Engineer: The target is an FH2 domain-containing protein from Meloidogyne: MSFEDEQLSNQLEGWNALPAETLSKIKVIKSDAALLPTQKQELINALIDGLPDKAIDMIPDPPEFNKIPKELKECFKQIFRRKEKFSFKCMKADEMIYTLPDDQKAIFTAFKNSIIVFMGYT

The starting minibinder is: MSRRARERLRELYEAKDAFAEAADKLYLELRKIIPDQREVDRIYYRVMEPGERAFNRAKRAIFEEDRRER

Computed backbone of the complex, before any changes:
Amino acid sequence: MSFEDEQLSNQLEGWNALPAETLSKIKVIKSDAALLPTQKQELINALIDGLPDKAIDMIPDPPEFNKIPKELKECFKQIFRRKEKFSFKCMKADEMIYTLPDDQKAIFTAFKNSIIVFMGYT
Amino acid sequence: MSRRARERLRELYEAKDAFAEAADKLYLELRKIIPDQREVDRIYYRVMEPGERAFNRAKRAIFEEDRRER
Repeated sequence: MSFEDEQLSNQLEGWNALPAETLSKIKVIKSDAALLPTQKQELINALIDGLPDKAIDMIPDPPEFNKIPKELKECFKQIFRRKEKFSFKCMKADEMIYTLPDDQKAIFTAFKNSIIVFMGYT
Repeated sequence: MSRRARERLRELYEAKDAFAEAADKLYLELRKIIPDQREVDRIYYRVMEPGERAFNRAKRAIFEEDRRER
């Protein structure tokens, strides 16, 4: 399966869980030819930041996420709930992942990738 | 993670952001020249892929060096 196929599959699943209004706004942003690629990314990031804290919980769980303590899941999710530039959130996530046991690194790396796809990298 | 590794990671992410900004400028110029948006998007993706690979390789190197020094 190609990288694009995997990204599209993850994106479609996550988008189905969003409120219909939010999904409609994301589709408008992605199709807007007047927007530069990084502008699209930041607008979608801002739109997600404007949702209730539960929005991050709509992103599909990676494999084996049920093995992770609840507190650790919440610490990671809080990184992406901050109103910060998306690249800064990603950097902080990498710092946290680095501190984890190897099996947990793999799980959270998969989750980070799902978040990135959710934010419009297709 | 050591202070040095954190500084290196921050610098790497700043460079990635600068690369994305430069790629956006190229995208804008391509859109003026190439009428098919799908073609411009494909070119943009092909520019970004090697950058992403280089970024990930550099990130691995930062973490590998930090682990060796612990």

Analyst: All structures and binding effects here are inferred by computation rather than observed.

Engineer: In the first trial, is the binder's Asp17Lys+Asp24Thr variant worse at binding than the starting design?

Analyst: Yes, it is predicted to be far worse, with no reliable placement on the target. In the binder's first helix, Asp17 forms a salt bridge with target Lys85 and a hydrogen bond with Ser87, while Asp24 hydrogen-bonds to target Thr38. A lysine facing Lys85 plausibly turns attraction into repulsion, though either substitution could be responsible.

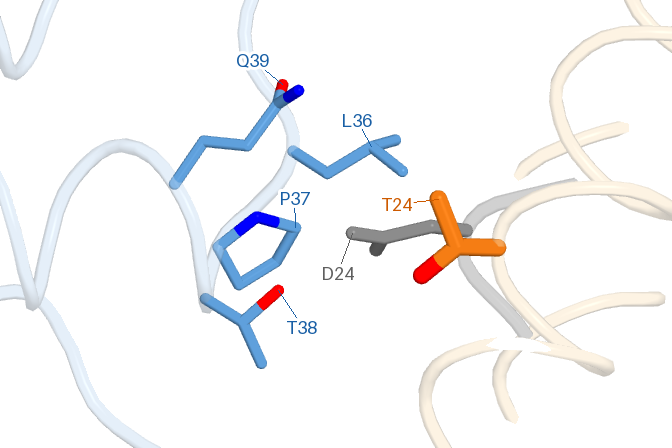
Asp24Thr near target Leu36, Pro37, Thr38 and Gln39, with the old side chain gray, the new one orange and target residues blue. The close-ups each come from a single predicted structure, whose polar contacts are dashed; the discussion ignores those that don't recur across predictions.

Engineer: What is the outcome of Arg6Lys+Glu7Arg for complex formation?

Analyst: It is predicted to be essentially unaffected, so the starting design stays. Early in the first helix, binder position 6 only grazes target Glu95 with either side chain, and position 7 makes no lasting contact.

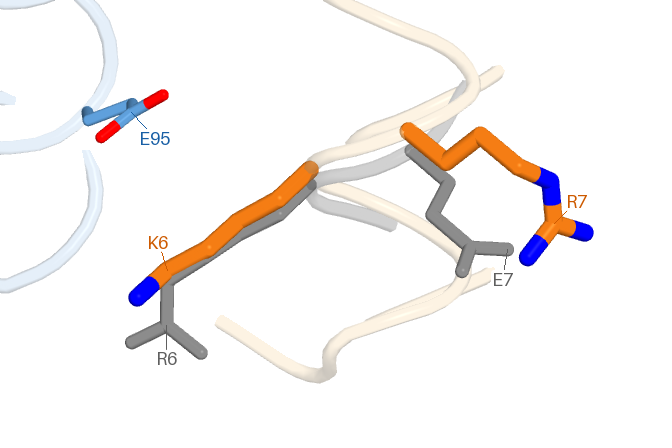
Arg6Lys+Glu7Arg near target Glu95.

Engineer: Does binding get worse or better with Tyr13Phe+Leu28Phe, both in the first helix?

Analyst: Worse, the predictions say. Phenylalanine at 13 still rests against target Cys90 and Met91, but lacks the hydroxyl that bonds to Asp94 and the Cys90 backbone. Binder Phe28 meets target Leu36 as leucine does, while binder Tyr27 and Tyr44 lose target Pro37. The missing hydroxyl and the added bulk could each contribute.

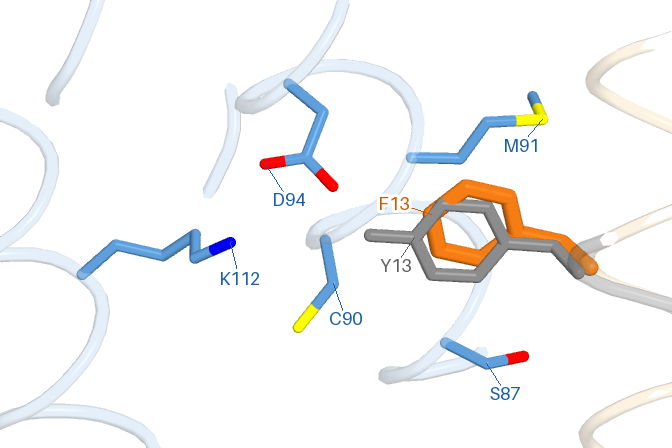
Tyr13Phe near target Ser87, Cys90, Met91, Asp94 and Lys112.

Engineer: Does Leu28Ala improve recognition of the target?

Analyst: Yes, predicted recognition improves, making this the best design so far. Alanine gives up most of the contact with target Leu36, but binder Arg6 gains a salt bridge with target Glu95, and binder Lys16 bonds to the backbone of target Thr122. A smaller side chain may let the whole helix settle more favorably.

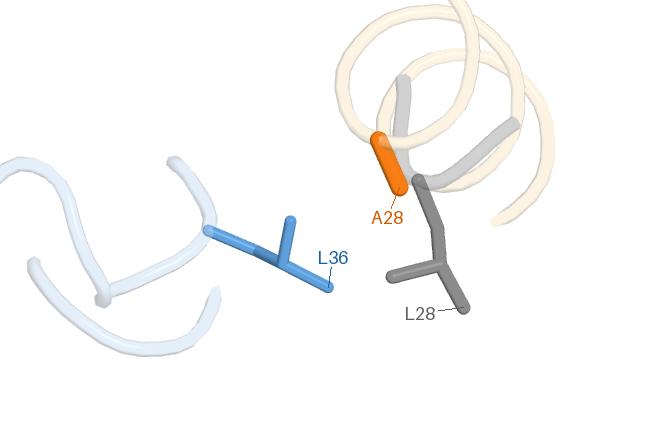
Leu28Ala beside target Leu36.

Engineer: With Ala28 carried forward, is Leu9Tyr a good or bad idea for binding?

Analyst: A bad idea; predicted binding drops sharply. Leucine, in the first helix, lies against target Met91. Tyrosine also reaches Glu95 and bonds to Asp94, but binder Tyr13 loses its hydrogen bonds to target Cys90, Asp94 and Lys112. The newcomer seems to compete with Tyr13 for the same site.

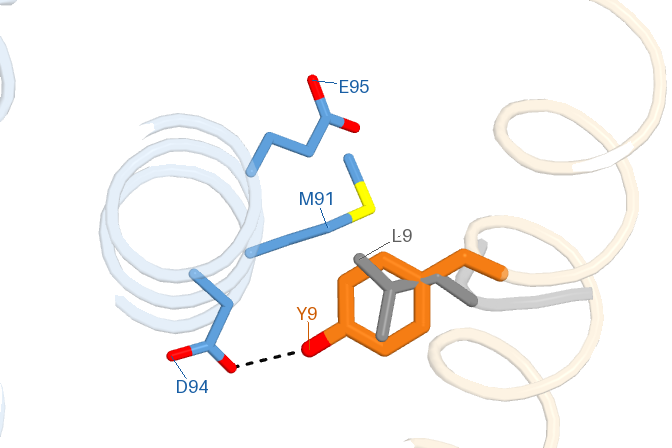
Leu9Tyr near target Met91, Asp94 and Glu95.

Engineer: Is the neighboring Arg10Leu variant worse at binding than the best design so far?

Analyst: No, it is predicted to be about equivalent, and is not kept. Both side chains touch target Met91, suggesting that arginine's hydrocarbon stem serves here and its charge is dispensable. Binder Tyr13 loses its bond to the target Cys90 backbone without evident cost.

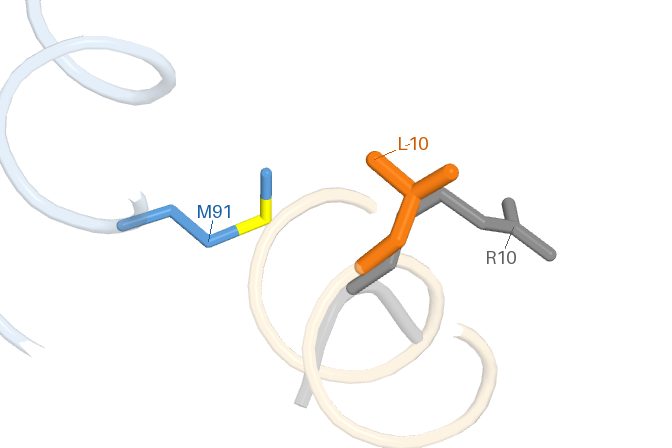
Arg10Leu beside target Met91.

Engineer: What do you predict for complex formation with Tyr13Met+Phe63Leu?

Analyst: It is predicted to be strongly disfavored, and no convincing bound arrangement emerges. Methionine cannot reproduce Tyr13's hydroxyl bonds, and leucine replaces a ring in the second helix that sits against target Asp94 and Tyr98. This trial cannot separate the two effects.

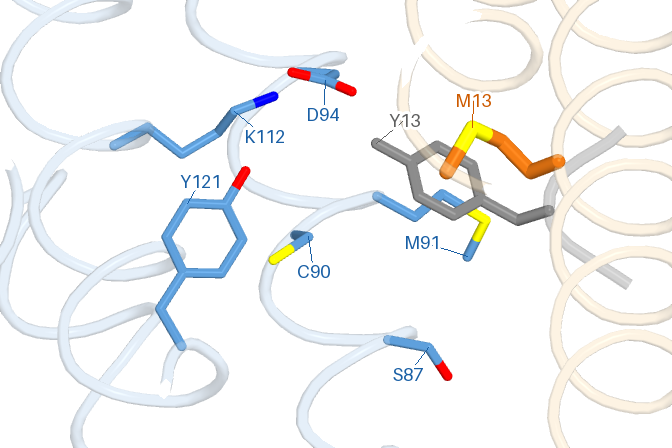
Tyr13Met near target Ser87, Cys90, Met91, Asp94, Lys112 and Tyr121.

Engineer: Is binding worse or better with Arg31Leu+Phe63Val?

Analyst: Most likely neither, going by the prediction, so neither is kept. In the first helix, position 31 loses its bond to the backbone of target Ala33. Val63 gives up target Asp94 but holds Tyr98, which binder Lys59 now also touches. A ring at 63 thus looks optional, pointing toward Tyr13Met as the likelier problem in the previous trial.

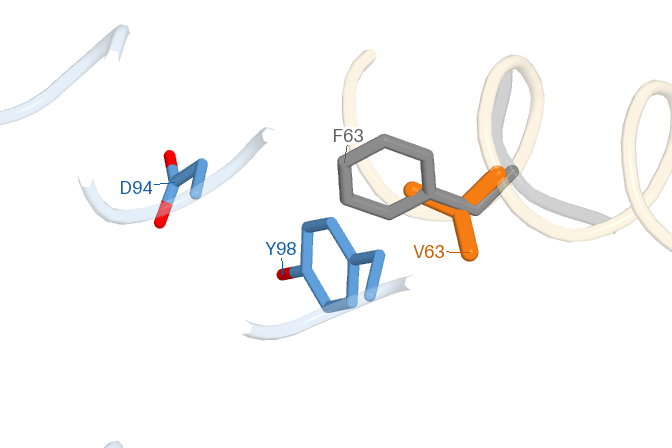
Phe63Val near target Asp94 and Tyr98.

Engineer: Does Arg6Glu+Phe63Tyr give better recognition?

Analyst: No, predicted recognition worsens greatly. Binder position 6 trades its salt bridge with target Glu95 for a pairing of negative charges, while Tyr63 keeps target Tyr98 but loses Asp94. The previous variant lost that salt bridge without harm, so repulsion is a likelier cause than its absence, though the tyrosine may share the blame.

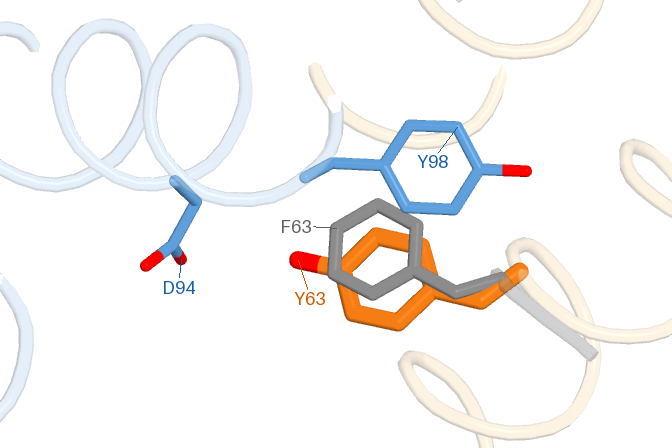
Phe63Tyr near target Asp94 and Tyr98.

Engineer: Asp66Val: good or bad for binding?

Analyst: Bad; predicted binding falls. Near the end of the second helix, Asp66 leans on target Tyr98 and hydrogen-bonds to it. Valine cannot make that bond and scarcely reaches the ring, and binder Arg67 also stops resting against it. A polar partner for Tyr98 appears useful here.

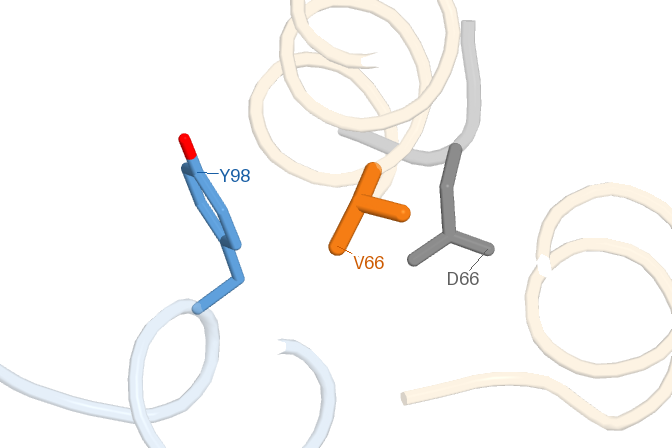
Asp66Val beside target Tyr98.

Engineer: Is the Asp24Ser variant a worse binder than the best design so far?

Analyst: Yes, it is predicted to be worse. Like aspartate, serine touches target Leu36 and bonds to both the side chain and backbone of Thr38, so local contacts do not explain the drop. A charged carboxylate may accept those bonds more strongly, and binder Lys16 also loses its bond to target Thr122.

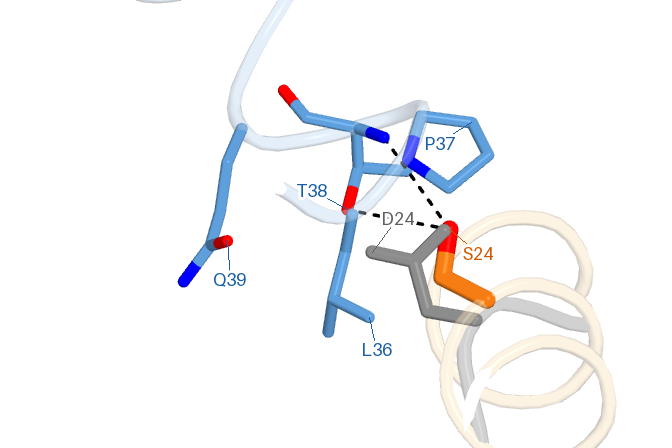
Asp24Ser near target Leu36, Pro37, Thr38 and Gln39.

Engineer: How does Asp24Leu affect complex formation?

Analyst: It is predicted to be heavily disfavored. Leucine touches target Leu36 and Gln39 but cannot hydrogen-bond to Thr38. New contacts appear elsewhere, including binder Glu52 with target Tyr121, yet binder Tyr13 loses its bonds to target Cys90 and Lys112. I infer that Asp24 helps set the position of the entire helix.

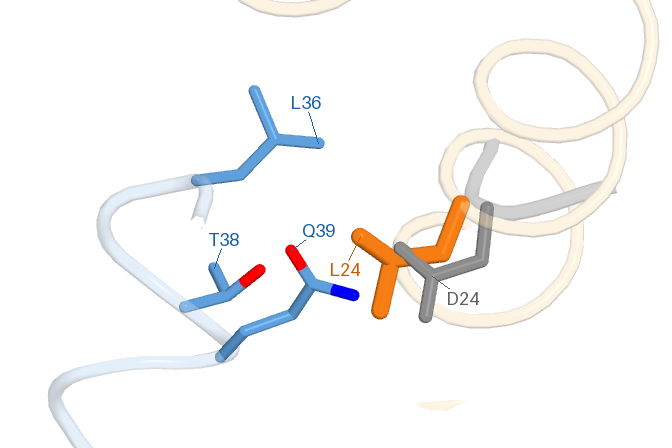
Asp24Leu near target Leu36, Thr38 and Gln39, with the old binder laid onto the new pose.

Engineer: Does binding get worse or better with Arg67Ala?

Analyst: Most likely neither; predicted binding holds steady, and the substitution is not kept. At the end of the second helix, Arg67 lies against target Tyr98 but also near the positive Lys105. Alanine sheds most of the packing along with the charge conflict, and the two may cancel.

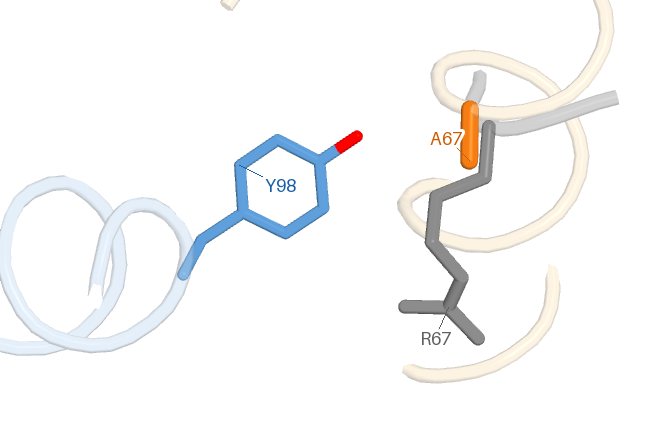
Arg67Ala beside target Tyr98.

Engineer: Does Ala28Ile improve recognition?

Analyst: No, predicted recognition is much worse. Isoleucine restores packing with target Leu36, but binder Tyr13 loses its bond to target Lys112, and binder Lys16 its bond to target Thr122. As with leucine, bulk here seems to cost contacts farther along the helix, and isoleucine's branching near the backbone may make it harder still to accommodate.

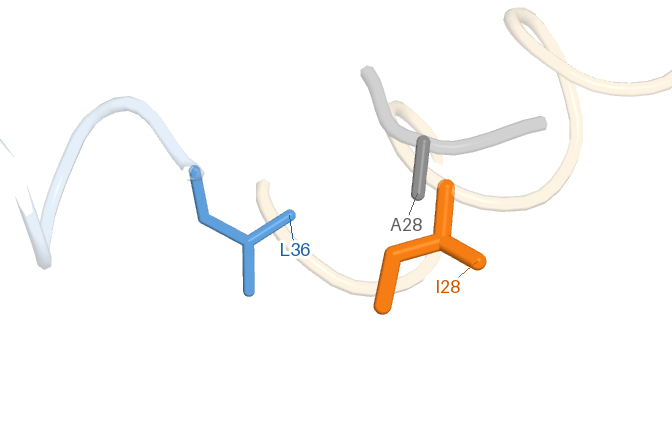
Ala28Ile beside target Leu36.

Engineer: Is Leu9Arg a good or bad idea for binding?

Analyst: A bad idea; predicted binding falls steeply, leaving no dependable docked structure. Target Asp94 and Glu95 are nearby, but leucine's partner is the nonpolar Met91. Taken with the tyrosine result, this suggests the position suits a compact hydrophobic side chain better than a long one with a polar tip.

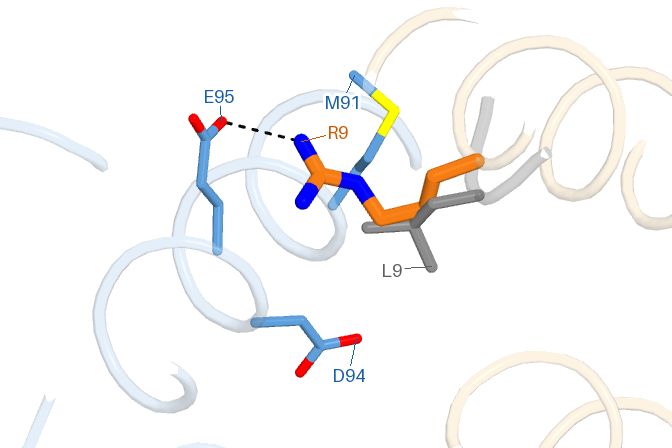
Leu9Arg near target Met91, Asp94 and Glu95.

Engineer: Is the Glu49Ala+Arg60Glu variant worse at binding than the best design so far?

Analyst: No, it is predicted to be better, and both substitutions are kept. Neither of these second-helix positions has a lasting target contact before or after, so contacts do not explain the gain. Helix stability or overall charge could be involved, and neither substitution can be credited alone.

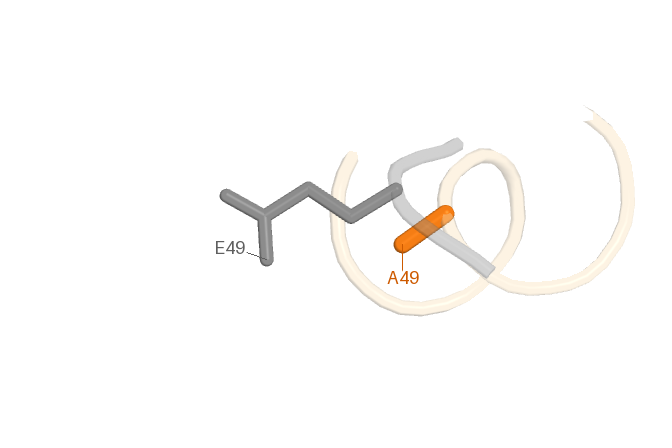
Glu49Ala, with no target residue close enough to be drawn.

Engineer: Which design is best overall?

Analyst: The one carrying Leu28Ala+Glu49Ala+Arg60Glu, which has a confidently modelled interface and is predicted to bind far better than the start: MSRRARERLRELYEAKDAFAEAADKLYAELRKIIPDQREVDRIYYRVMAPGERAFNRAKEAIFEEDRRER

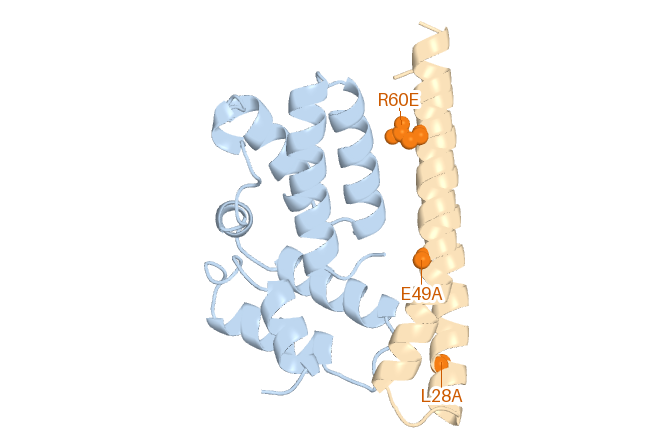
The final complex, with the target pale blue, the binder pale orange and side chains that differ from the start as orange spheres.

Engineer: What does this target want from a binder?

Analyst: The predictions favor a first helix anchored by polar side chains. Binder Tyr13 lies against target Cys90 and Met91 and bonds to Asp94 and Lys112, while binder Asp24 bonds to target Thr38. Binder Asp17 pairs with target Lys85, although neither it nor Tyr13 is changed alone in any trial. Position 9 favors leucine against target Met91, position 28 favors alanine opposite target Leu36, and in the second helix Asp66 supplies a polar partner for target Tyr98. Binder positions 10, 31, 63 and 67 look more tolerant, and Ala49 with Glu60 is favored as a pair.

The predictions argue against bulk at 28, large polar side chains at 9, and replacing the aspartates at 24 and 66. Less certainly, they disfavor removing Tyr13's hydroxyl or placing like charges opposite target Lys85 and Glu95. Extra local contact tends not to pay here when it disturbs the hydrogen bonds farther along the helix.